Scientist: Which surface does this nanobody cover on its target, a DNA-binding GntR family transcriptional regulator from Kribbella?

Colleague: Mainly a pair of strands and the turn between them, where arginines lie beside hydrophobic side chains. All structures here are predictions, and the binding outcomes are computed from them rather than measured.

Scientist: The target, possibly a single domain, is: MVRRRVMLIDDQAVELTDSYYPSKIASGTGLATAKKIRGGAVTLLAELGYEAGSVQEEISARPPTTDESAALDLADGEWVLILSRLIRTTAGEPLEMSIMTMTANGRRLRYQVSS

The starting nanobody, numbered sequentially rather than by an antibody scheme, is: QVQLQESGGGLVQAGGSLRLSCAASGNISIIYATGWYRQAPGKERELVASIGNDGNTLYADSVKGRFTISRDNAKNTVYLQMNSLKPEDTAVYYCAASLYGFDTTEPVSAKHFKYWGQGTQVTVSS

Predicted structure:
Amino acid sequence: MVRRRVMLIDDQAVELTDSYYPSKIASGTGLATAKKIRGGAVTLLAELGYEAGSVQEEISARPPTTDESAALDLADGEWVLILSRLIRTTAGEPLEMSIMTMTANGRRLRYQVSS
Amino acid sequence: QVQLQESGGGLVQAGGSLRLSCAASGNISIIYATGWYRQAPGKERELVASIGNDGNTLYADSVKGRFTISRDNAKNTVYLQMNSLKPEDTAVYYCAASLYGFDTTEPVSAKHFKYWGQGTQVTVSS
């Protein structure tokens, strides 16, 4: 199952997000039919007993596709940042795969790592 | 290609109700949000309501509590139930579809919708 969303800031598209869920989880949790997901999909899944155990993220940059350029209203020569996030349960099973495609101008990805 | 067909418009007395329908056909799997916009003579199109595939709904402040958007996935049809109609609701109502769902509580401008129906006239007499 795929959830496909655009993030708007002041009515301007700044991010496209595709989120993928295993069919078993999608069918059993109401993600496909939920009117509103309070706290986001991960929070809903945790409330239903699917706890996140690990997160793997990959960041890349590339020129946009034609569809991405149109959706994000990109100028010629602008690139996109891509954040791929794979979340697994505590048992190691895939829970959510997200692909976030972002405007590169003015966008920062900030990580804080604790020791 | 996606085609959208509106129906259910017409003439109604103030205080009355109408139910608009938007039937989608073609490559409907690419639609992630459907909305209703309206345009009165001499005015710009404005969002009335939208509904995403995830069930998230948005309403213009002017219609909150009076209008309800809903979806019947078996019929690929989105409905706008309009209650307590006012003369100010008189407009051409357009169905529109987006390739993306919206994660916002604020009305979304028309530029984010790729496919449009031909419109249906709603006239509310006083």

Each mutant is built on the template, the best design so far. Binder Asn53, in CDR2, only grazes target Ala32. Does Asn53→Asp help or hurt?

Colleague: It helps, in the prediction, and becomes the template. Asp53 forms a salt bridge with target Arg5, and binder Asp103 now rests against that arginine too. A negative charge probably suits this basic patch.

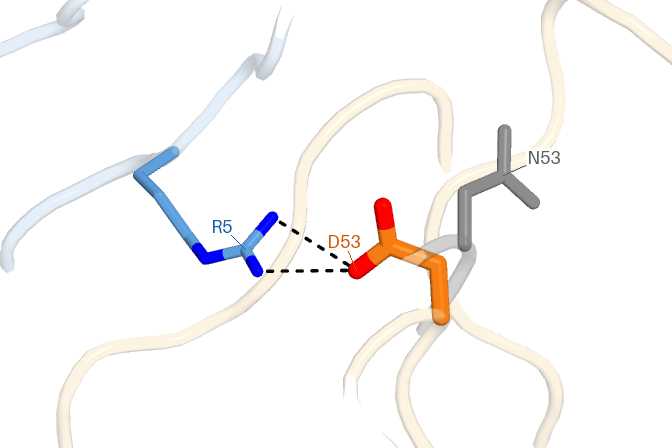
Asn53→Asp beside target Arg5, with the old side chain gray, the new one orange and target residues blue. Each close-up shows one of several predicted models, with close polar atoms joined by dashes; the description keeps to bonds found in a majority of the models.

Scientist: Binder Tyr32, in CDR1, lies against target Arg3 and Arg4. Tyr100, in CDR3, hydrogen-bonds to Arg4 and contacts Arg4, Arg5, Val6 and Leu16. Do Tyr32→Asp, Tyr100→Leu and Asp53→Glu, at the Arg5 bridge, improve affinity?

Colleague: No, predicted affinity drops sharply. No reliable binding pose emerges, and the three swaps cannot be separated.

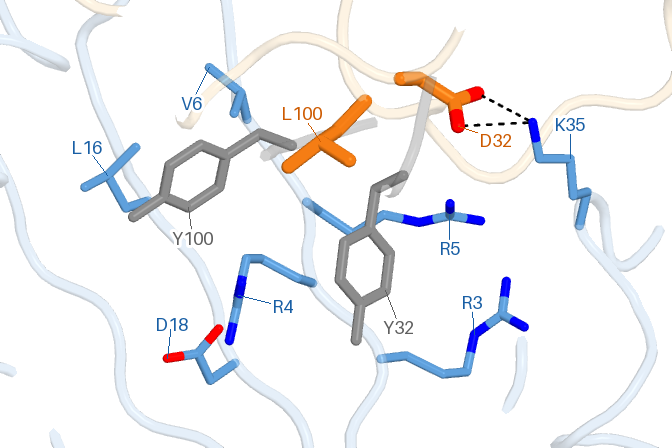
Tyr100→Leu and Tyr32→Asp with target Arg3, Arg4, Val6 and Leu16.

Scientist: Binder Phe102, in CDR3, covers target Val6 and Leu8. After Phe102→Ile, how does binding compare with the template?

Colleague: It is predicted to be far worse, with no dependable placement. Hydrophobicity alone seems insufficient; a flat ring may cover those residues better than a branched chain.

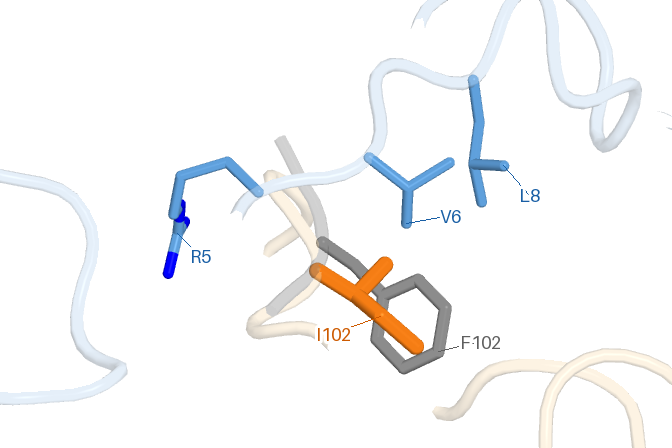
Phe102→Ile near target Val6 and Leu8.

Scientist: What is the impact of Tyr100→Asp, replacing the ring that spans target Arg4 to Val6 and reaches Leu16?

Colleague: Strongly negative, most likely, as the model finds no convincing complex. Aspartate is probably too short to fill that space, and its charge may sit badly near target Asp18.

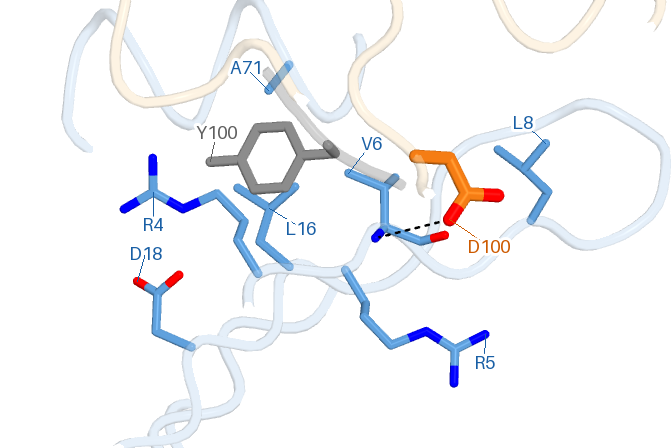
Tyr100→Asp among target Arg4, Val6, Leu16 and Asp18.

Scientist: Does Tyr100→Trp at that site, with Asp53→Gly at the Arg5 bridge, strengthen or weaken the complex?

Colleague: The pair is predicted to weaken it greatly, leaving the pose uncertain. Glycine cannot form the salt bridge and tryptophan may fit poorly; either could be responsible.

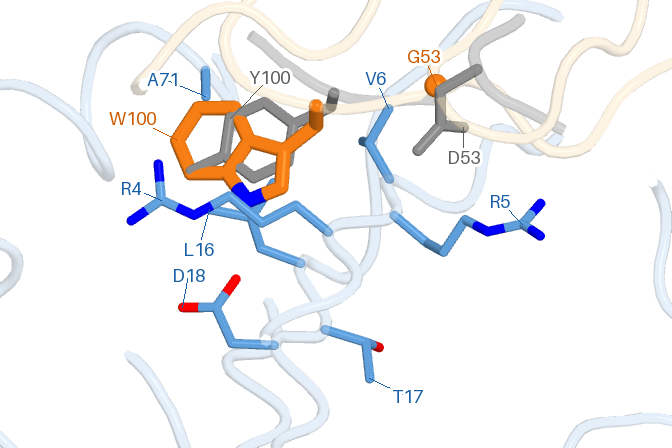
Tyr100→Trp and Asp53→Gly with target Arg4, Arg5 and Leu16.

Scientist: Binder Val108, in CDR3, touches target Leu8. Does Val108→Ile help or hurt?

Colleague: Neither, by prediction, so the template stays. Isoleucine keeps the Leu8 contact, and its extra carbon apparently adds little. Binder Asp54 gains a salt bridge to target Arg3 without clear benefit.

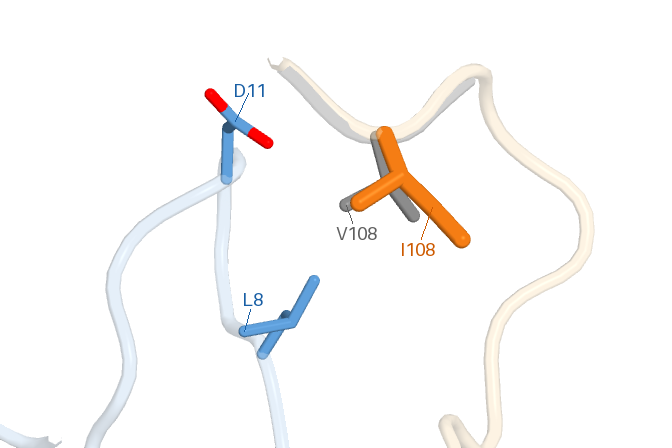
Val108→Ile beside target Leu8 and Asp11.

Scientist: Binder Asp103, also in CDR3, rests against target Arg5. Does Asp103→Thr improve affinity?

Colleague: No, predicted affinity is steady, and the swap is not kept. Threonine makes the same contact, suggesting the charge matters little here.

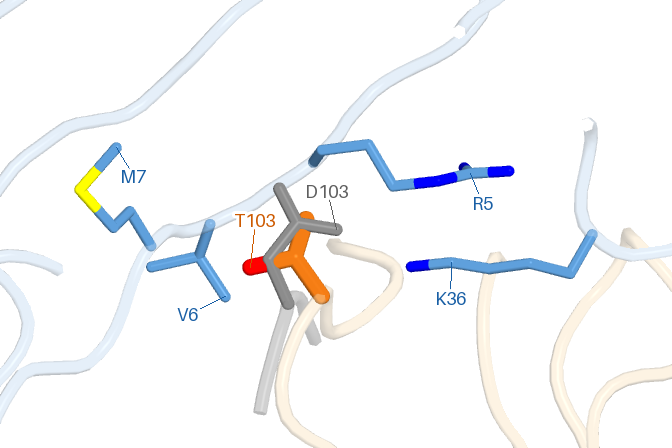
Asp103→Thr near target Arg5, Val6 and Met7.

Scientist: Binder Gly101 makes backbone hydrogen bonds with target Arg4 and Val6, Phe102 covers Val6 and Leu8, and Ser109 hydrogen-bonds to Asp11. How does a mutant with Gly101→Asn, Phe102→Tyr and Ser109→Tyr compare?

Colleague: It is expected to bind far worse and has no trustworthy pose. A hydroxyl on the hydrophobic patch or a bulky ring at the Asp11 turn could be costly, but neither is isolated.

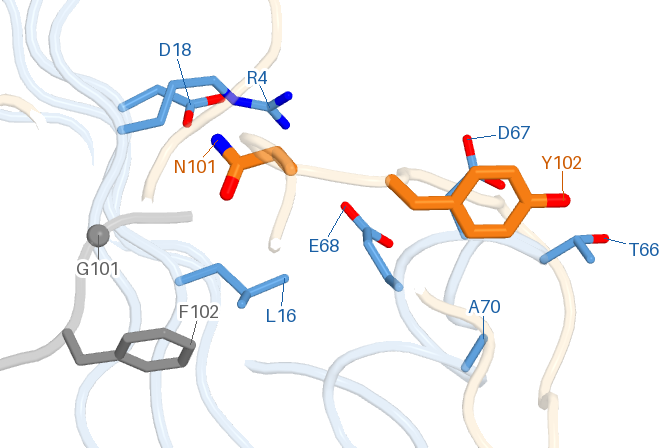
Phe102→Tyr and Gly101→Asn laid onto the template's pose, with target Arg4, Leu16 and Asp18.

Scientist: Binder Pro107 just brushes target Asp11. What is the impact of Pro107→Arg together with Tyr100→Met, over Val6 and Leu16?

Colleague: Very negative, most likely, with no settled complex predicted. Methionine lacks tyrosine's hydroxyl, and removing proline may loosen CDR3, so the cause is ambiguous.

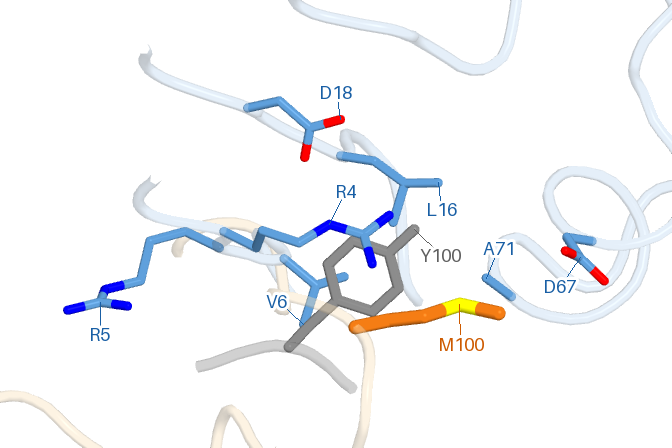
Tyr100→Met laid onto the template's pose, with target Arg4, Val6 and Leu16.

Scientist: Does Tyr32→Leu alone, against target Arg3 and Arg4, strengthen or weaken the complex?

Colleague: It weakens it severely in the model, which cannot place the binder with confidence. A polar-tipped aromatic ring probably suits those arginines better than a purely aliphatic chain.

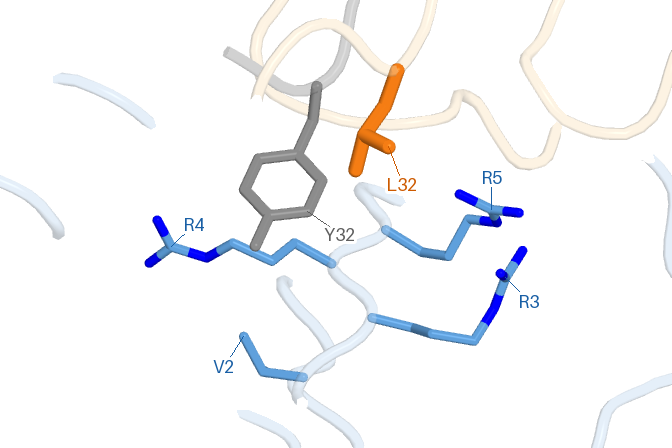
Tyr32→Leu beside target Arg3 and Arg4.

Scientist: Back to binder Tyr100 and its reach from target Arg4 to Leu16. Does Tyr100→Thr help or hurt?

Colleague: It is predicted to hurt badly, with no credible pose. Threonine has a hydroxyl but, like aspartate, probably falls short of spanning the site.

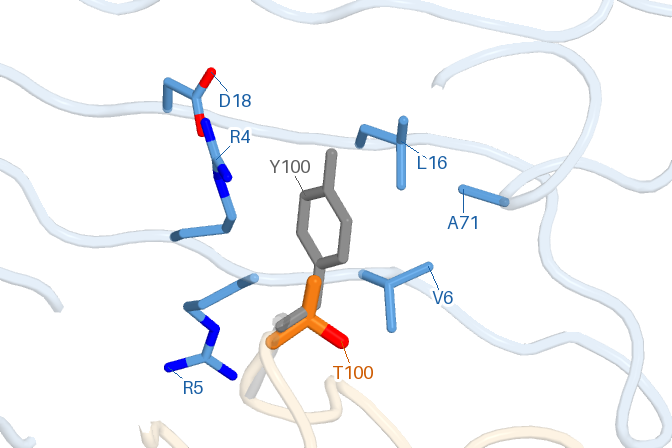
Tyr100→Thr with target Arg4, Val6 and Leu16.

Scientist: Tyr100 hydrogen-bonds to target Arg4, while Val108 touches Leu8. Do Tyr100→Phe and Val108→Met improve affinity?

Colleague: No, computed affinity falls steeply and the pose is unresolved. The missing hydroxyl may matter, but so may the longer side chain at 108.

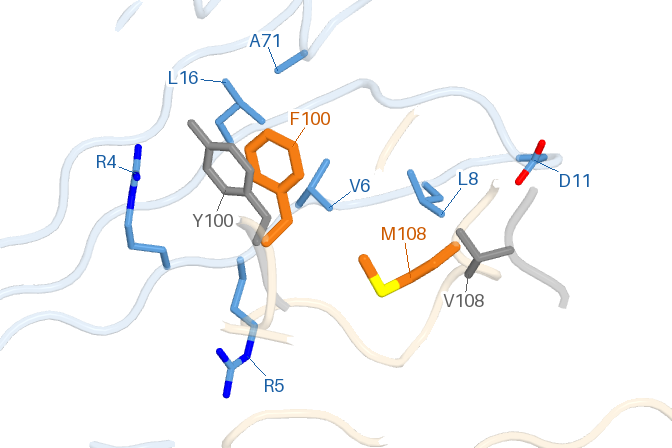
Tyr100→Phe and Val108→Met laid onto the template's pose, with target Arg4, Leu8 and Leu16.

Scientist: Binder His112 contacts target Leu8 and, like Ser109, hydrogen-bonds to Asp11. How does binding compare after Ser109→Arg, His112→Pro and, at the Leu16 site, Tyr100→Arg?

Colleague: It is predicted to be much worse, without a reliable complex. Both partners of Asp11 change at once and proline may distort the loop, so this says little about any single swap.

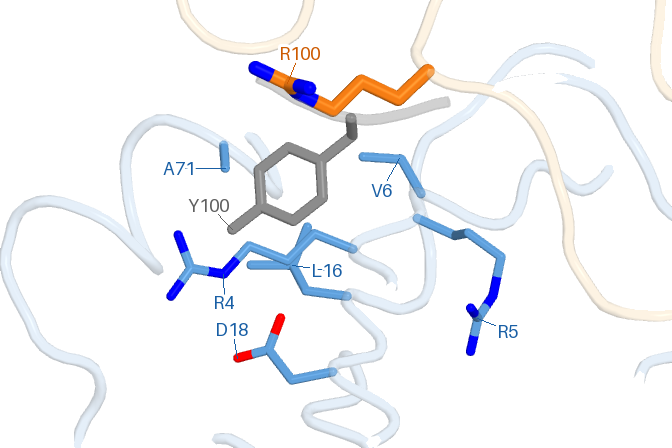
Tyr100→Arg among target Arg4, Leu16 and Asp18.

Scientist: Binder Tyr100, Phe102 and Val108 together cover target Val6, Leu8 and Leu16. What is the impact of Tyr100→Phe, Phe102→Tyr and Val108→Lys?

Colleague: Heavily negative, most likely; the prediction settles on no clear arrangement. Adding polar groups over Leu8 is one plausible cause, and losing the hydroxyl at 100 is another.

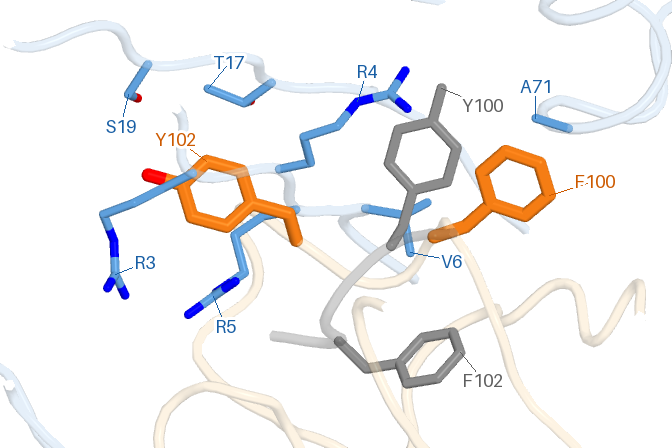
Tyr100→Phe and Phe102→Tyr laid onto the template's pose, with target Arg4, Arg5 and Val6.

Scientist: Tyr32 lies against target Arg3 and Arg4, Asp53 bridges to Arg5, and Gly101 pairs with the strand's backbone. Do Tyr32→Gln, Asp53→Asn and Gly101→Leu strengthen or weaken the complex?

Colleague: They are predicted to weaken it, though a pose survives. Gln32 keeps only Arg4, and Asn53 gives up the bridge, merely skimming target Ala34. Binder Tyr100 loses its hydrogen bond and Asp103 its Arg5 contact. Leu101 retains the backbone bonds and touches Arg5, so the losses elsewhere seem the likelier cause.

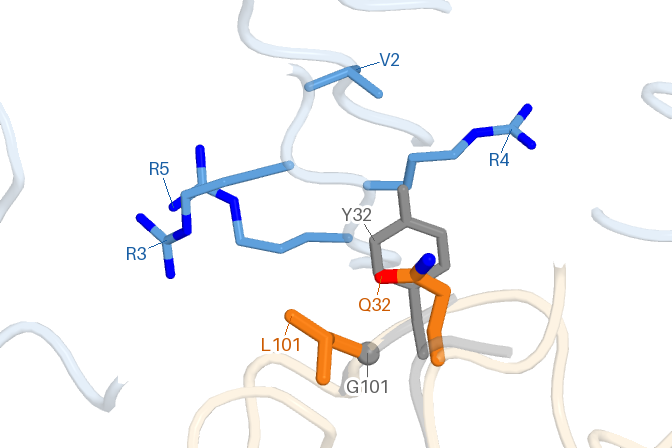
Gly101→Leu and Tyr32→Gln with target Arg3, Arg4 and Arg5.

Scientist: Binder Ile30, in CDR1, has no steady target contact, Leu99 in CDR3 grazes target Arg4, and Tyr100 hydrogen-bonds to it while reaching Leu16. Do Ile30→Arg, Leu99→Glu and Tyr100→Arg help or hurt?

Colleague: They are predicted to help, giving a new template. Arg100 keeps tyrosine's packing partners, hydrogen-bonds to the backbone of target Arg5 and Thr17, and forms a salt bridge with Asp18. Glu99 makes a backbone hydrogen bond to Arg4, binder Thr104 meets Leu8, and Arg30 makes no lasting contact.

There are costs: Arg100 sits near Arg4's like charge, and the Asp53 bridge, the Asp103 contact with Arg5 and binder Lys111's hydrogen bond to target Gln12 disappear. Arginine's reach and charged tip plausibly outweigh these, but the credit belongs to the trio. Its earlier poor showing may reflect the accompanying swaps at 109 and 112.

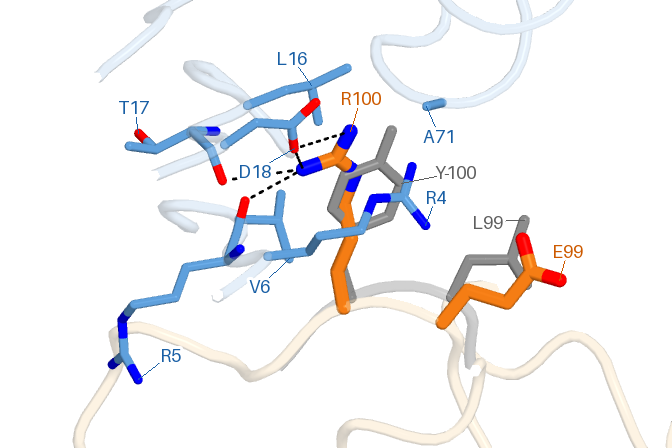
Tyr100→Arg and Leu99→Glu with target Arg4, Arg5, Thr17 and Asp18.

Scientist: In this template, Gly101 pairs with the backbone of target Arg4 and Val6, while Asp103 pairs with Val6 and touches Met7. Do Gly101→Asn and Asp103→Met improve affinity?

Colleague: Yes, predicted affinity improves, and both are kept. The backbone bonds persist, and Met103 lies across Arg5, Val6 and Met7. Binder Asp54 gains a salt bridge to target Arg3 and contact with Ile37. The broader nonpolar contact may explain the gain, though neither swap appears alone.

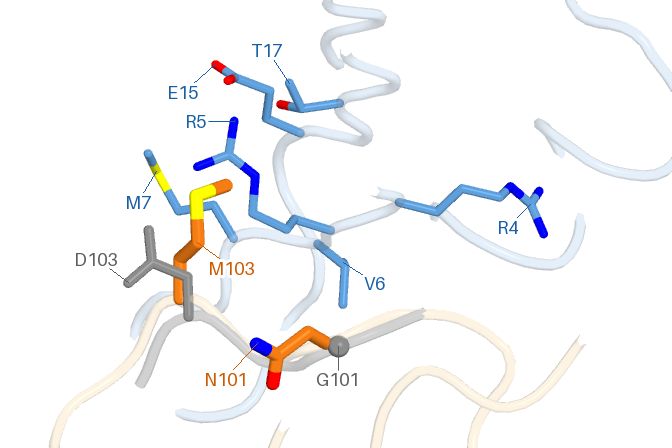
Asp103→Met and Gly101→Asn along target Arg4, Arg5, Val6 and Met7.

Scientist: Which design is best overall?

Colleague: That last mutant, predicted to bind far better than the start, with a moderately confident interface: QVQLQESGGGLVQAGGSLRLSCAASGNISRIYATGWYRQAPGKERELVASIGDDGNTLYADSVKGRFTISRDNAKNTVYLQMNSLKPEDTAVYYCAASERNFMTTEPVSAKHFKYWGQGTQVTVSS

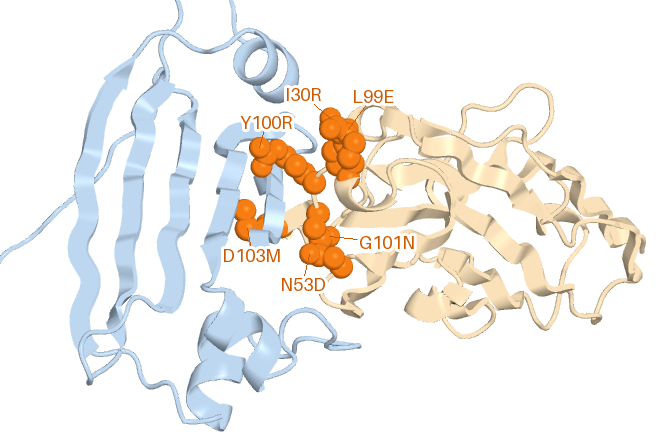
The final complex, with the target pale blue, the binder pale orange and side chains that differ from the start as orange spheres.

Scientist: So what does this target want from a binder?

Colleague: The predictions favor a CDR3 whose backbone at 101 and 103 pairs with target Arg4 and Val6. Position 100 favors a long, polar-tipped side chain, with arginine reaching Asp18 in the best design, alongside Glu99. Phe102, Met103 and valine or isoleucine at 108 cover the hydrophobic stretch from Val6 to Leu8, while Ser109 and His112 hold Asp11. Tyr32 and Asp54 meet the target's arginines; aspartate at 53 helps early, but its bridge does not last.

The predictions argue against short side chains at 100, leucine at 32 and isoleucine at 102. Polar swaps over Leu8 and replacing the partners of Asp11 also look risky, though that evidence comes only from combined swaps.